Substitutions in an antibody against a phage tail tube protein

The target is a phage tail tube protein from Enterobacterales: MSGNKHQGTATIRVNGQEYATLEGATFSPSGFEREVVKGAKVYGYREKPREATLDCKFPAGGEGSPAADEINTWTAVTIEFVADTGEVHMMTKAWSSEPASLDGGGDISAKFASATSTRVQ

The starting antibody Fv, numbered sequentially along its heavy (H:) and light (L:) chains, is: VH: QVQLVQSGAEVKKPGSSVKVSCKASGYTDDGYEISWVRQAPGQGLEYLGYIIMYYGITNYNDKFKGRVTITADKSTSTAYMELSSLRSEDTAVYYCAREDNNDGDGLLDVWGQGTMVTVSS VL: DVVMTQSPLSLPVTLGQPASISCRSSQSLTPRYGVIFLYWFQQRPGQSPRRLIYKASNRDSGVPDRFSGSGSGTDFTLKISRVEAEDVGVYYCMQYLYAPETFGQGTKLEIK

A model of the two together, with the target as the first chain:
């Protein structure tokens, strides 16, 4: 799995609700990173897991958008990300990874992570 | 290949707490999760929550939030479920189960043998 | 929570005959692109649950081909083409699309 970033939109499912993000969400799939093992000499490297990530925004204020403090409580959401290229990726059991915040335009910025992601299209 | 071995049966009084262990054996990495499911005598299965071992992320069924705590010791590949303020209706067999990579293909594919917890005065 | 409703709850079957178990969810388990988060488990008397079917229609390794799963949206079915004595037990469906994971009530399969 490559760690290249993708732009698109996402649908986030939690507590029986669906929330659509604004366009321009950024998704990075899960994978592995190489970690150099060092001491008095280099022993080689190990792989460690790298989480999938989603950076996204929700429209400010209306019905159909979550509140920032609500987002901060989410520890198990299902995310369906559709890249601008047409690829589709799923993140399951994703959690809010950084506090959600209002941006300068009044939209709600949120970040999510999951242990794995799976390309489904 | 992977096996989950749980701690032995417990008899508890109302108001006390119980801590059940679940040790994974065989080849593992830290990218798996341990889920907890219970079954009261003659009843169906009820989901309690999970822990993702590598990230330490937990999620609890709201029905049990505030009474259940799920923890893990990665060095021993052991997860723990602690249920506090026990009542007679908490009498059940408590199972642990594993998902290997959180992609949905391995969801609850390996189960522990179950731990009977009896709550009686 | 997503409610999973199984039918029937009790299923007496003659050896060698087919069996069919229905599972209905209170919300669709089919995301826009067709990955279905519906699972089937078997619990034989005195044993832990065993997964039979993952993602609605995929048999686990070691599960006989007489077991099959199907369905989409809110309606799912587990079929056993020819019931054998070792099939006695309780069968549960479960959804995973919306936390918390929820199970159906169980269907007890018995030999007449």
């Amino acid at each position: 799995m490559s760690g290249n970033k993708h732009q698109g939109t996402a649908t986030i499912r939690v507590n029986g609700q669906e929330y659509a993000t604004l366009e321009g969400a950024t998704f990075s799939p899960s994978g592995f990173e190489r970690e150099v093992v060092k001491g008095a000499k280099v022993y080689g490297y190990r792989e460690k897991p790298r989480e999938a990530t989603l950076d996204c925004k929700f429209p400010a204020g209306g019905e159909g958008s979550p509140a920032a403090d609500e987002i901060n409580t989410w520890t198990a959401v299902t995310i369906e990300f559709v890249a601008d290229t047409g690829e589709v990726h799923m993140m399951t059991k994703a959690w809010s990874s950084e506090p959600a915040s209002l941006d300068g335009g009044g939209d709600i910025s949120a970040k999510f992570a999951s242990a794995t992601s799976t390309r489904v299209q | 290949q992977v096996q989950l071995v749980q701690s032995g049966a417990e008899v508890k009084k109302p108001g006390s707490s119980v801590k059940v262990s679940c040790k994974a054996s065989g080849y593992t990495d830290d990218g798996y999760e341990i889920s907890w499911v219970r079954q009261a005598p003659g009843q169906g299965l009820e989901y309690l929550g999970y822990i993702i071992m590598y990230y330490g992320i937990t999620n609890y069924n709201d029905k049990f939030k505030g009474r259940v705590t799920i923890t893990a010791d990665k060095s021993t590949s052991t997860a723990y479920m602690e249920l506090s303020s026990l009542r007679s209706e908490d009498t059940a067999v408590y199972y642990c189960a594993r998902e290997d990579n959180n992609d949905g293909d391995g969801l609850l594919d390996v189960w522990g043998q179950g731990t009977m917890v009896t709550v009686s005065s | 929570d997503v409610v999973m409703t199984q039918s029937p709850l009790s299923l007496p079957v003659t050896l060698g005959q087919p069996a069919s178990i229905s599972c209905r969810s209170s919300q669709s388990l089919t995301p826009r692109y067709g990955v279905i988060f519906l699972y089937w488990f078997q619990q034989r008397p005195g044993q832990s649950p065993r997964r039979l079917i993952y993602k609605a229609s995929n048999r686990d390794s070691g599960v006989p081909d007489r077991f099959s799963g199907s369905g989409s949206g809110t309606d799912f079915t587990l079929k056993i083409s020819r019931v054998e004595a070792e099939d006695v037990g309780v069968y549960y469906c479960m959804q995973y699309l919306y936390a918390p994971e929820t199970f159906g009530q169980g269907t007890k399969l018995e030999i007449k």

Every structure here is computed, and every binding outcome is inferred from those structures rather than measured.

With the starting design as our reference, does L to V at position L:97, with A to G at L:99, improve or worsen predicted binding? It worsens it. In CDR-L3, L:L97 rests against target R13 and T78, while L:A99 grazes target A76. The mutant cannot be placed reliably, so lost packing from the smaller side chains is only a possible cause.

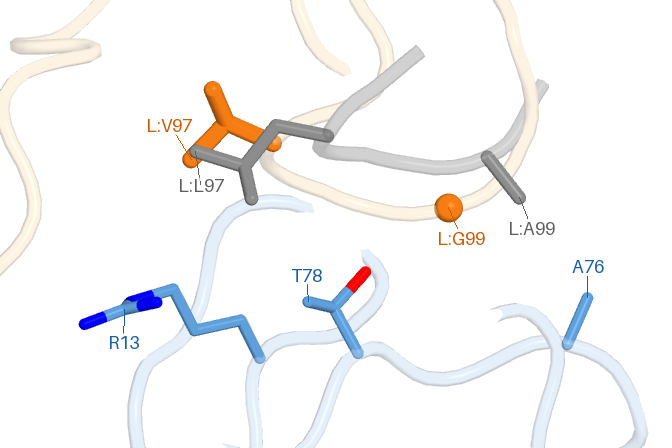
L:L97V and L:A99G near target R13, A76 and T78, with old side chains gray, new ones orange and target residues blue. The close-ups each come from a single predicted structure, whose polar contacts are dashed; the text goes by what most predictions agree on, which may be fewer bonds.

Are I to F at H:57, D to N at H:103 and Y to Q at L:98 tolerated without loss of affinity? No, predicted affinity falls sharply. In the reference, H:I57 lies on target W95, H:D103 skims target T116 and T118, and L:Y98 leans on target R13 and G16. No dependable binding arrangement emerges, and the blame cannot be divided.

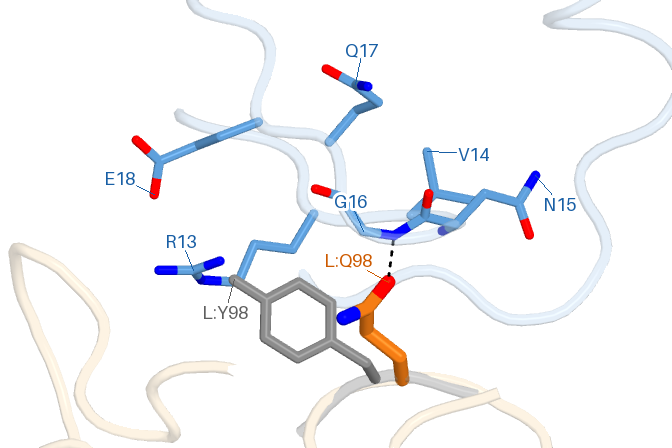
L:Y98Q beside the target stretch from R13 to E18.

How would you rate Y to N at H:55 with E to D at L:101: positive, negative or null for predicted affinity? Null, most likely. In CDR-H2, H:Y55 hydrogen-bonds to the backbone of target E51 and covers target E51, W95 and A115, whereas asparagine hardly reaches this patch. L:D101 keeps the salt bridge to target K93. A new backbone hydrogen bond between L:A99 and target N15 may offset some of the loss.

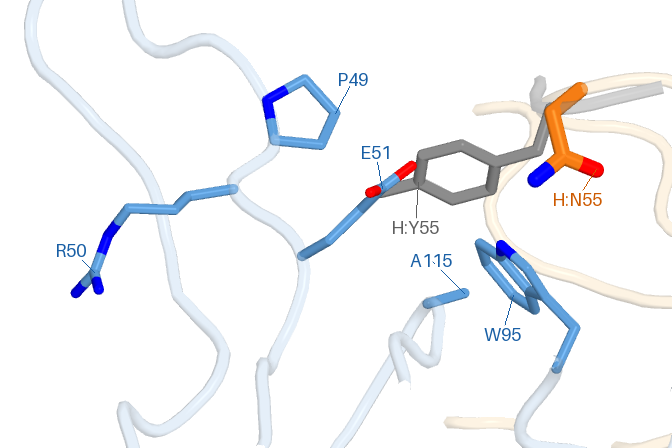
H:Y55N near target E51, W95 and A115.

Can you tell me whether P to E at L:31 improves or worsens binding? It is predicted to worsen it. This CDR-L1 proline sits at the fringe of target R13 and E80. Glutamate might repel E80 or loosen the loop, though the mutant's placement is too uncertain to tell.

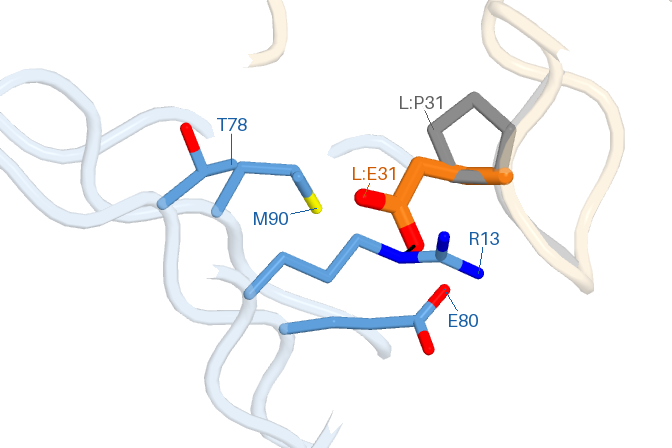
L:P31E near target R13, T78, E80 and M90.

Is I to W at H:52, with R to W at L:32, tolerated? Yes, with predicted affinity about unchanged. H:I52 contacts target W95, and tryptophan extends this to target P49, E51 and A115. L:W32 presses against target T11, R13 and E80, which arginine only brushes. But the antibody shifts, losing the salt bridge from H:E33 to target K93, so gains and losses may cancel.

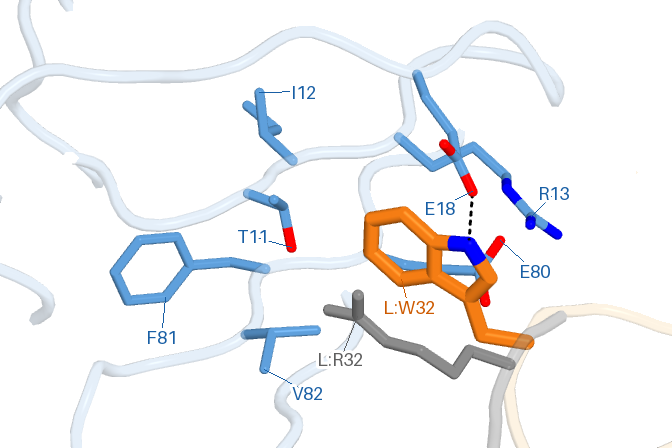
L:R32W near target T11, I12, R13, E18 and E80.

Are Y to R at H:50, Y to N at H:54 and N to H at H:59 together positive, negative or null? Strongly negative, by prediction. These CDR-H2 residues all meet the target in the reference: H:Y50 at A76 and K93, H:Y54 at P49, and H:N59 at T75 and A76. Arginine beside target K93 could be repulsive, but there is no trustworthy model of the complex in which to check.

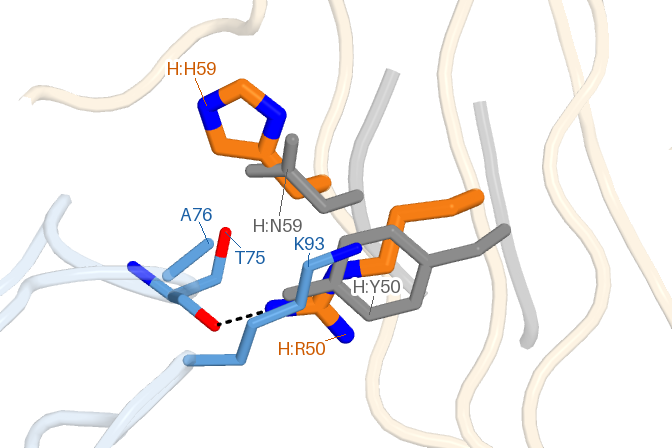
H:Y50R and H:N59H near target T75, A76 and K93.

Do N to Q at H:101, R to K at L:32 and Y to V at L:33 improve or worsen binding? Neither; the prediction looks neutral. H:101 and L:33 keep their hydrogen bonds to target T116 and E80, respectively, through backbone atoms that the substitutions leave in place. Valine gives up packing on target E80 and V82, while L:K32 settles against E80 and hydrogen-bonds to target T11, perhaps an even trade.

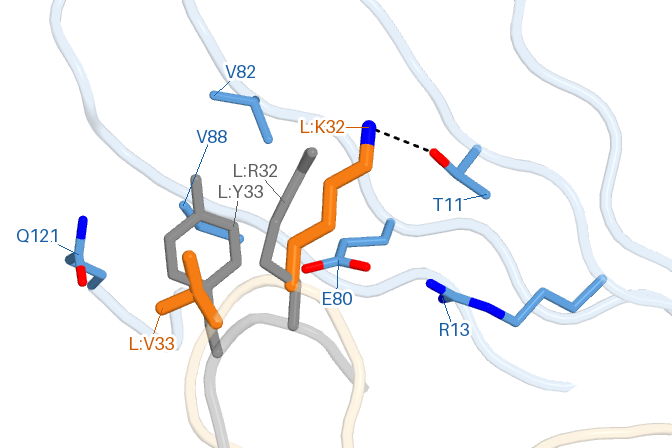
L:Y33V and L:R32K near target T11, E80, V82, V88 and Q121.

Is I to S at H:52 tolerated without loss of affinity? Yes, and predicted affinity even improves, making this mutant the reference. Isoleucine lies against target W95, whereas serine makes no lasting contact. Elsewhere, L:Y98 gains a hydrogen bond to target E18 and L:Y33 loses its packing on target E80. The local contacts do not explain the gain.

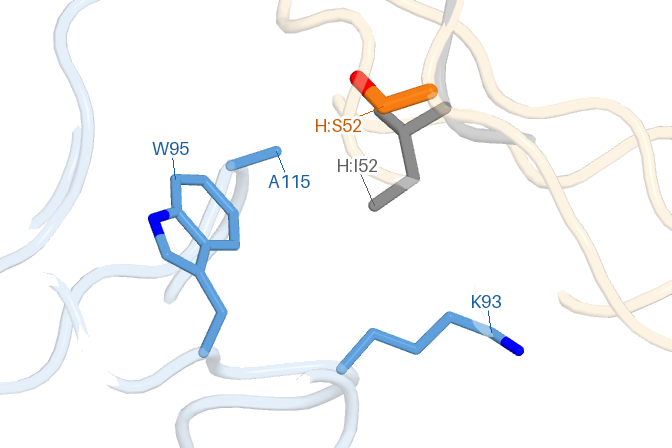
H:I52S near target K93, W95 and A115.

How would you rate L to E at L:97 with A to N at L:99 for predicted affinity? Negative, most likely, and by a wide margin. L:L97 sits against target R13 and L:A99 against target A76, and the mutant finds no convincing fit. Glutamate might seem a partner for R13, but burying polar groups where nonpolar ones sat may cost more than it returns.

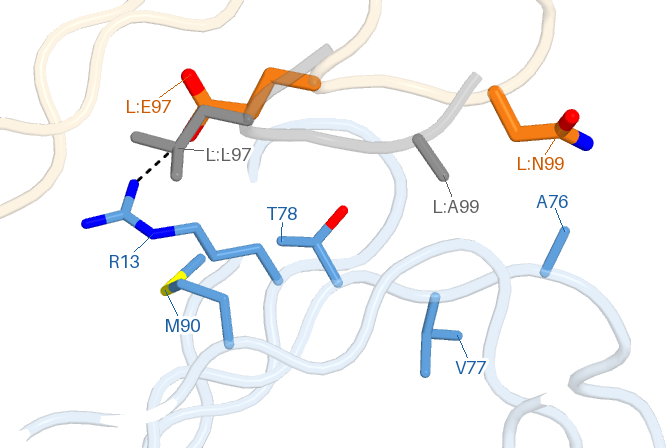
L:L97E and L:A99N near target R13, A76 and T78.

Does Y to V at H:55, with G to F at L:34, improve or worsen predicted binding? It worsens it greatly, leaving the binding mode unresolved. Valine lacks the ring and hydroxyl that H:Y55 offers target E51, W95 and A115. The backbone of L:G34 hydrogen-bonds to target E80, where phenylalanine may not fit. Either substitution could be responsible.

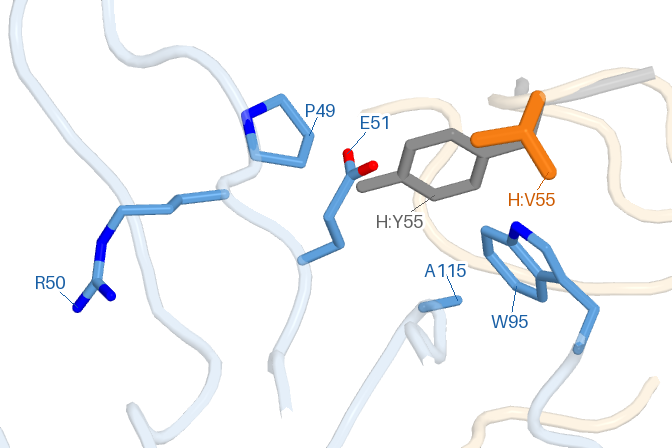
H:Y55V near target E51, W95 and A115.

Are Y to Q at H:50, Y to N at H:54 and R to G at L:32 tolerated? No, predicted affinity is lost. H:Q50 hydrogen-bonds to target K93 but drops the tyrosine's contacts with target T75 and A76. H:N54 lets go of target P49, and its neighbor H:Y55 loses target E51. Since L:32 is peripheral before and after, the CDR-H2 changes seem the likelier cause.

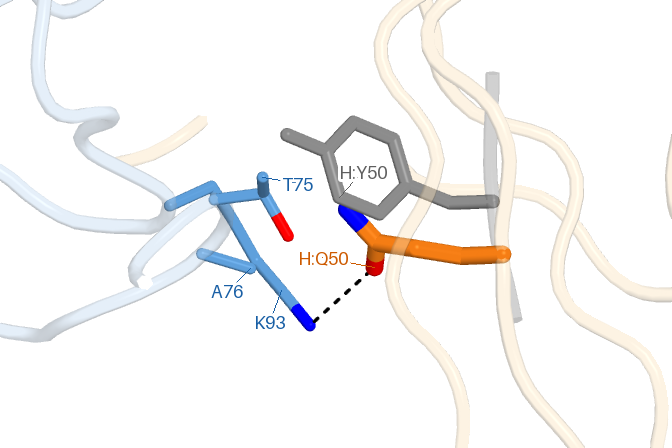
H:Y50Q near target T75, A76 and K93.

Would you call D to E at H:103, Y to L at L:96 and L to F at L:97 positive, negative or null? Strongly negative, in the computed result. In the reference, H:D103 brushes target T118, L:Y96 lies against target K93, and L:L97 meets target R13 and T78. Phenylalanine may crowd that site, but the mutant's contacts cannot be established.

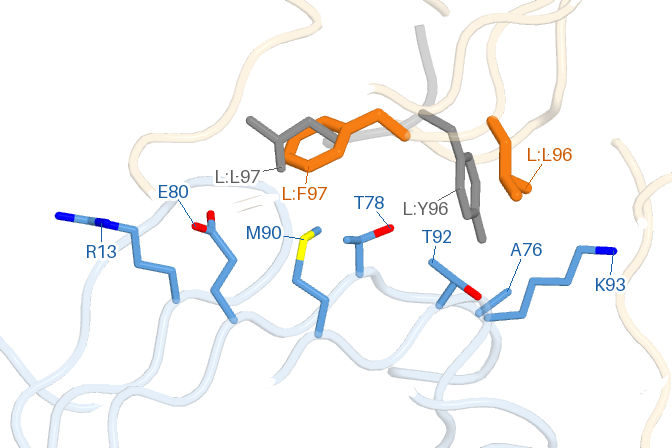
L:L97F and L:Y96L near target R13, T78, T92 and K93.

Can you tell me whether Y to F at L:33 improves or worsens predicted binding? Neither; it looks neutral. Phenylalanine keeps the backbone hydrogen bond to target E80 and the nonpolar contact with target V82 and V88, so the hydroxyl appears dispensable. The reference retains tyrosine.

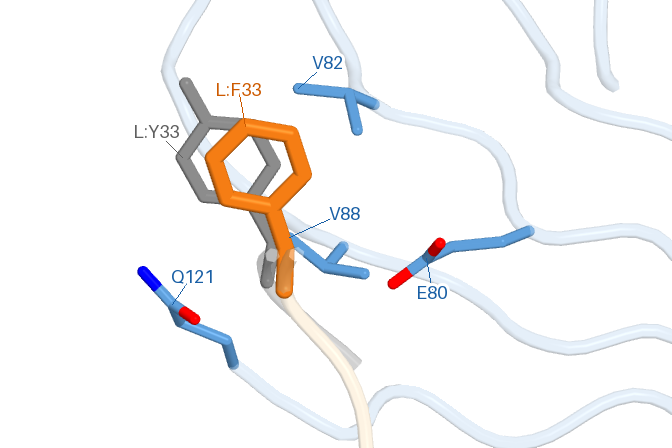
L:Y33F near target E80, V82, V88 and Q121.

Is N to R at H:102, with Y to S at L:96, tolerated without loss of affinity? Yes, and predicted affinity rises, so both enter the reference. In CDR-H3, H:N102 has no persistent partner, whereas arginine lies against target F32 and forms a salt bridge with target E47. Serine surrenders the tyrosine's contact with target K93. The new charge pair is a plausible explanation, although neither substitution is tested alone.

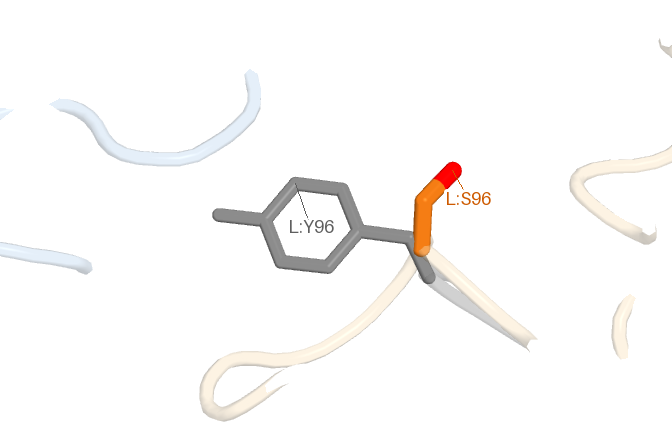
L:Y96S, with the old binder laid onto the new pose and no target residue close enough to be drawn.

How would you rate I to R at H:57, G to P at H:104 and P to T at L:31 for predicted affinity? Positive, most likely, and this mutant becomes the reference. H:R57 preserves contact with target W95. H:P104 reaches target T118, where glycine has no steady contact, and may stiffen CDR-H3. L:T31 exchanges the proline's contact with target M90 for target R13 and E80, hydrogen-bonding to the latter. A neutral hydroxyl plausibly suits E80 better than the earlier glutamate, but the credit belongs to the group.

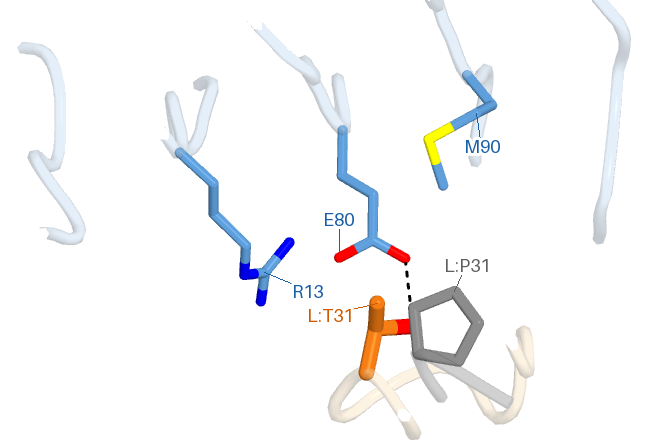
L:P31T near target R13, E80 and M90.

Do Y to D at H:54, Y to I at H:55 and Q to H at L:27 improve or worsen predicted binding? They worsen it. H:D54 abandons target P49, and H:I55 keeps target W95 but loses E51 and A115. L:H27 turns a glancing contact with target G16 into packing and a hydrogen bond, apparently too little to compensate.

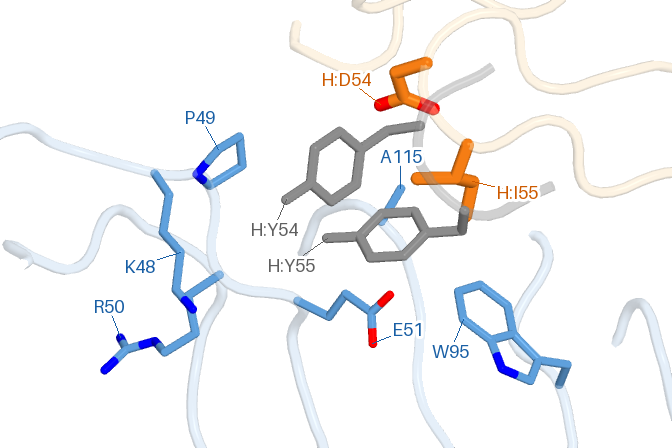
H:Y55I and H:Y54D near target P49, E51, W95 and A115.

Is Y to H at H:55 tolerated without loss of affinity? No, predicted affinity drops steeply. Histidine still contacts and hydrogen-bonds to target E51, but loses the bond to its backbone and the packing on target W95 and A115. Those losses may matter here, yet asparagine was tolerated alongside another substitution in the starting design, so the need for tyrosine probably depends on its surroundings.

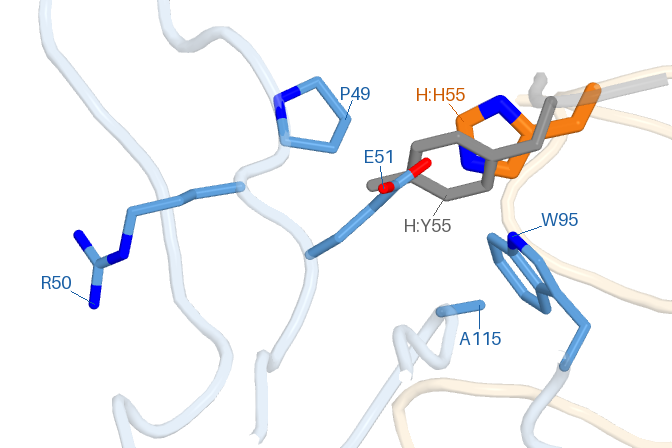
H:Y55H near target E51, W95 and A115.

The best design overall, predicted to bind far better than the start, carries H:S52, H:R57, H:R102, H:P104, L:T31 and L:S96: VH: QVQLVQSGAEVKKPGSSVKVSCKASGYTDDGYEISWVRQAPGQGLEYLGYISMYYGRTNYNDKFKGRVTITADKSTSTAYMELSSLRSEDTAVYYCAREDNRDPDGLLDVWGQGTMVTVSS VL: DVVMTQSPLSLPVTLGQPASISCRSSQSLTTRYGVIFLYWFQQRPGQSPRRLIYKASNRDSGVPDRFSGSGSGTDFTLKISRVEAEDVGVYYCMQSLYAPETFGQGTKLEIK

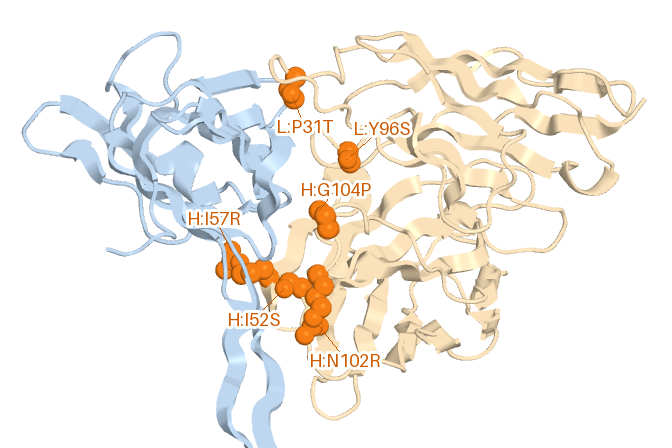
The whole final complex, with the target pale blue, the binder pale orange and the side chains that differ from the start as orange spheres.

What, then, does this target want? On the heavy chain, the predictions favor tyrosines at H:50, H:54 and H:55, covering target A76, K93, P49, E51 and W95, with a small serine at H:52. The acidic H:E33 and H:E99 pair with target K93. The favored combinations add arginine at H:102 for target E47 and F32, arginine at H:57 over target W95, and proline at H:104 against target T118.

On the light chain, they favor leucine at L:97 against target R13 and T78 and, within those combinations, threonine at L:31 beside target E80 and serine at L:96. Tyrosine at L:98 covers target R13 and G16, and the nonpolar L:V35 and L:F37 meet target M90. Positions L:32 and L:33 are more forgiving.

The predictions argue most directly against glutamate at L:31 and histidine at H:55. Every mutant replacing H:Y50, H:Y54 or L:L97 also fares worse, though always with other substitutions present. Added contact alone is no guarantee of better predicted binding, as the paired tryptophans show.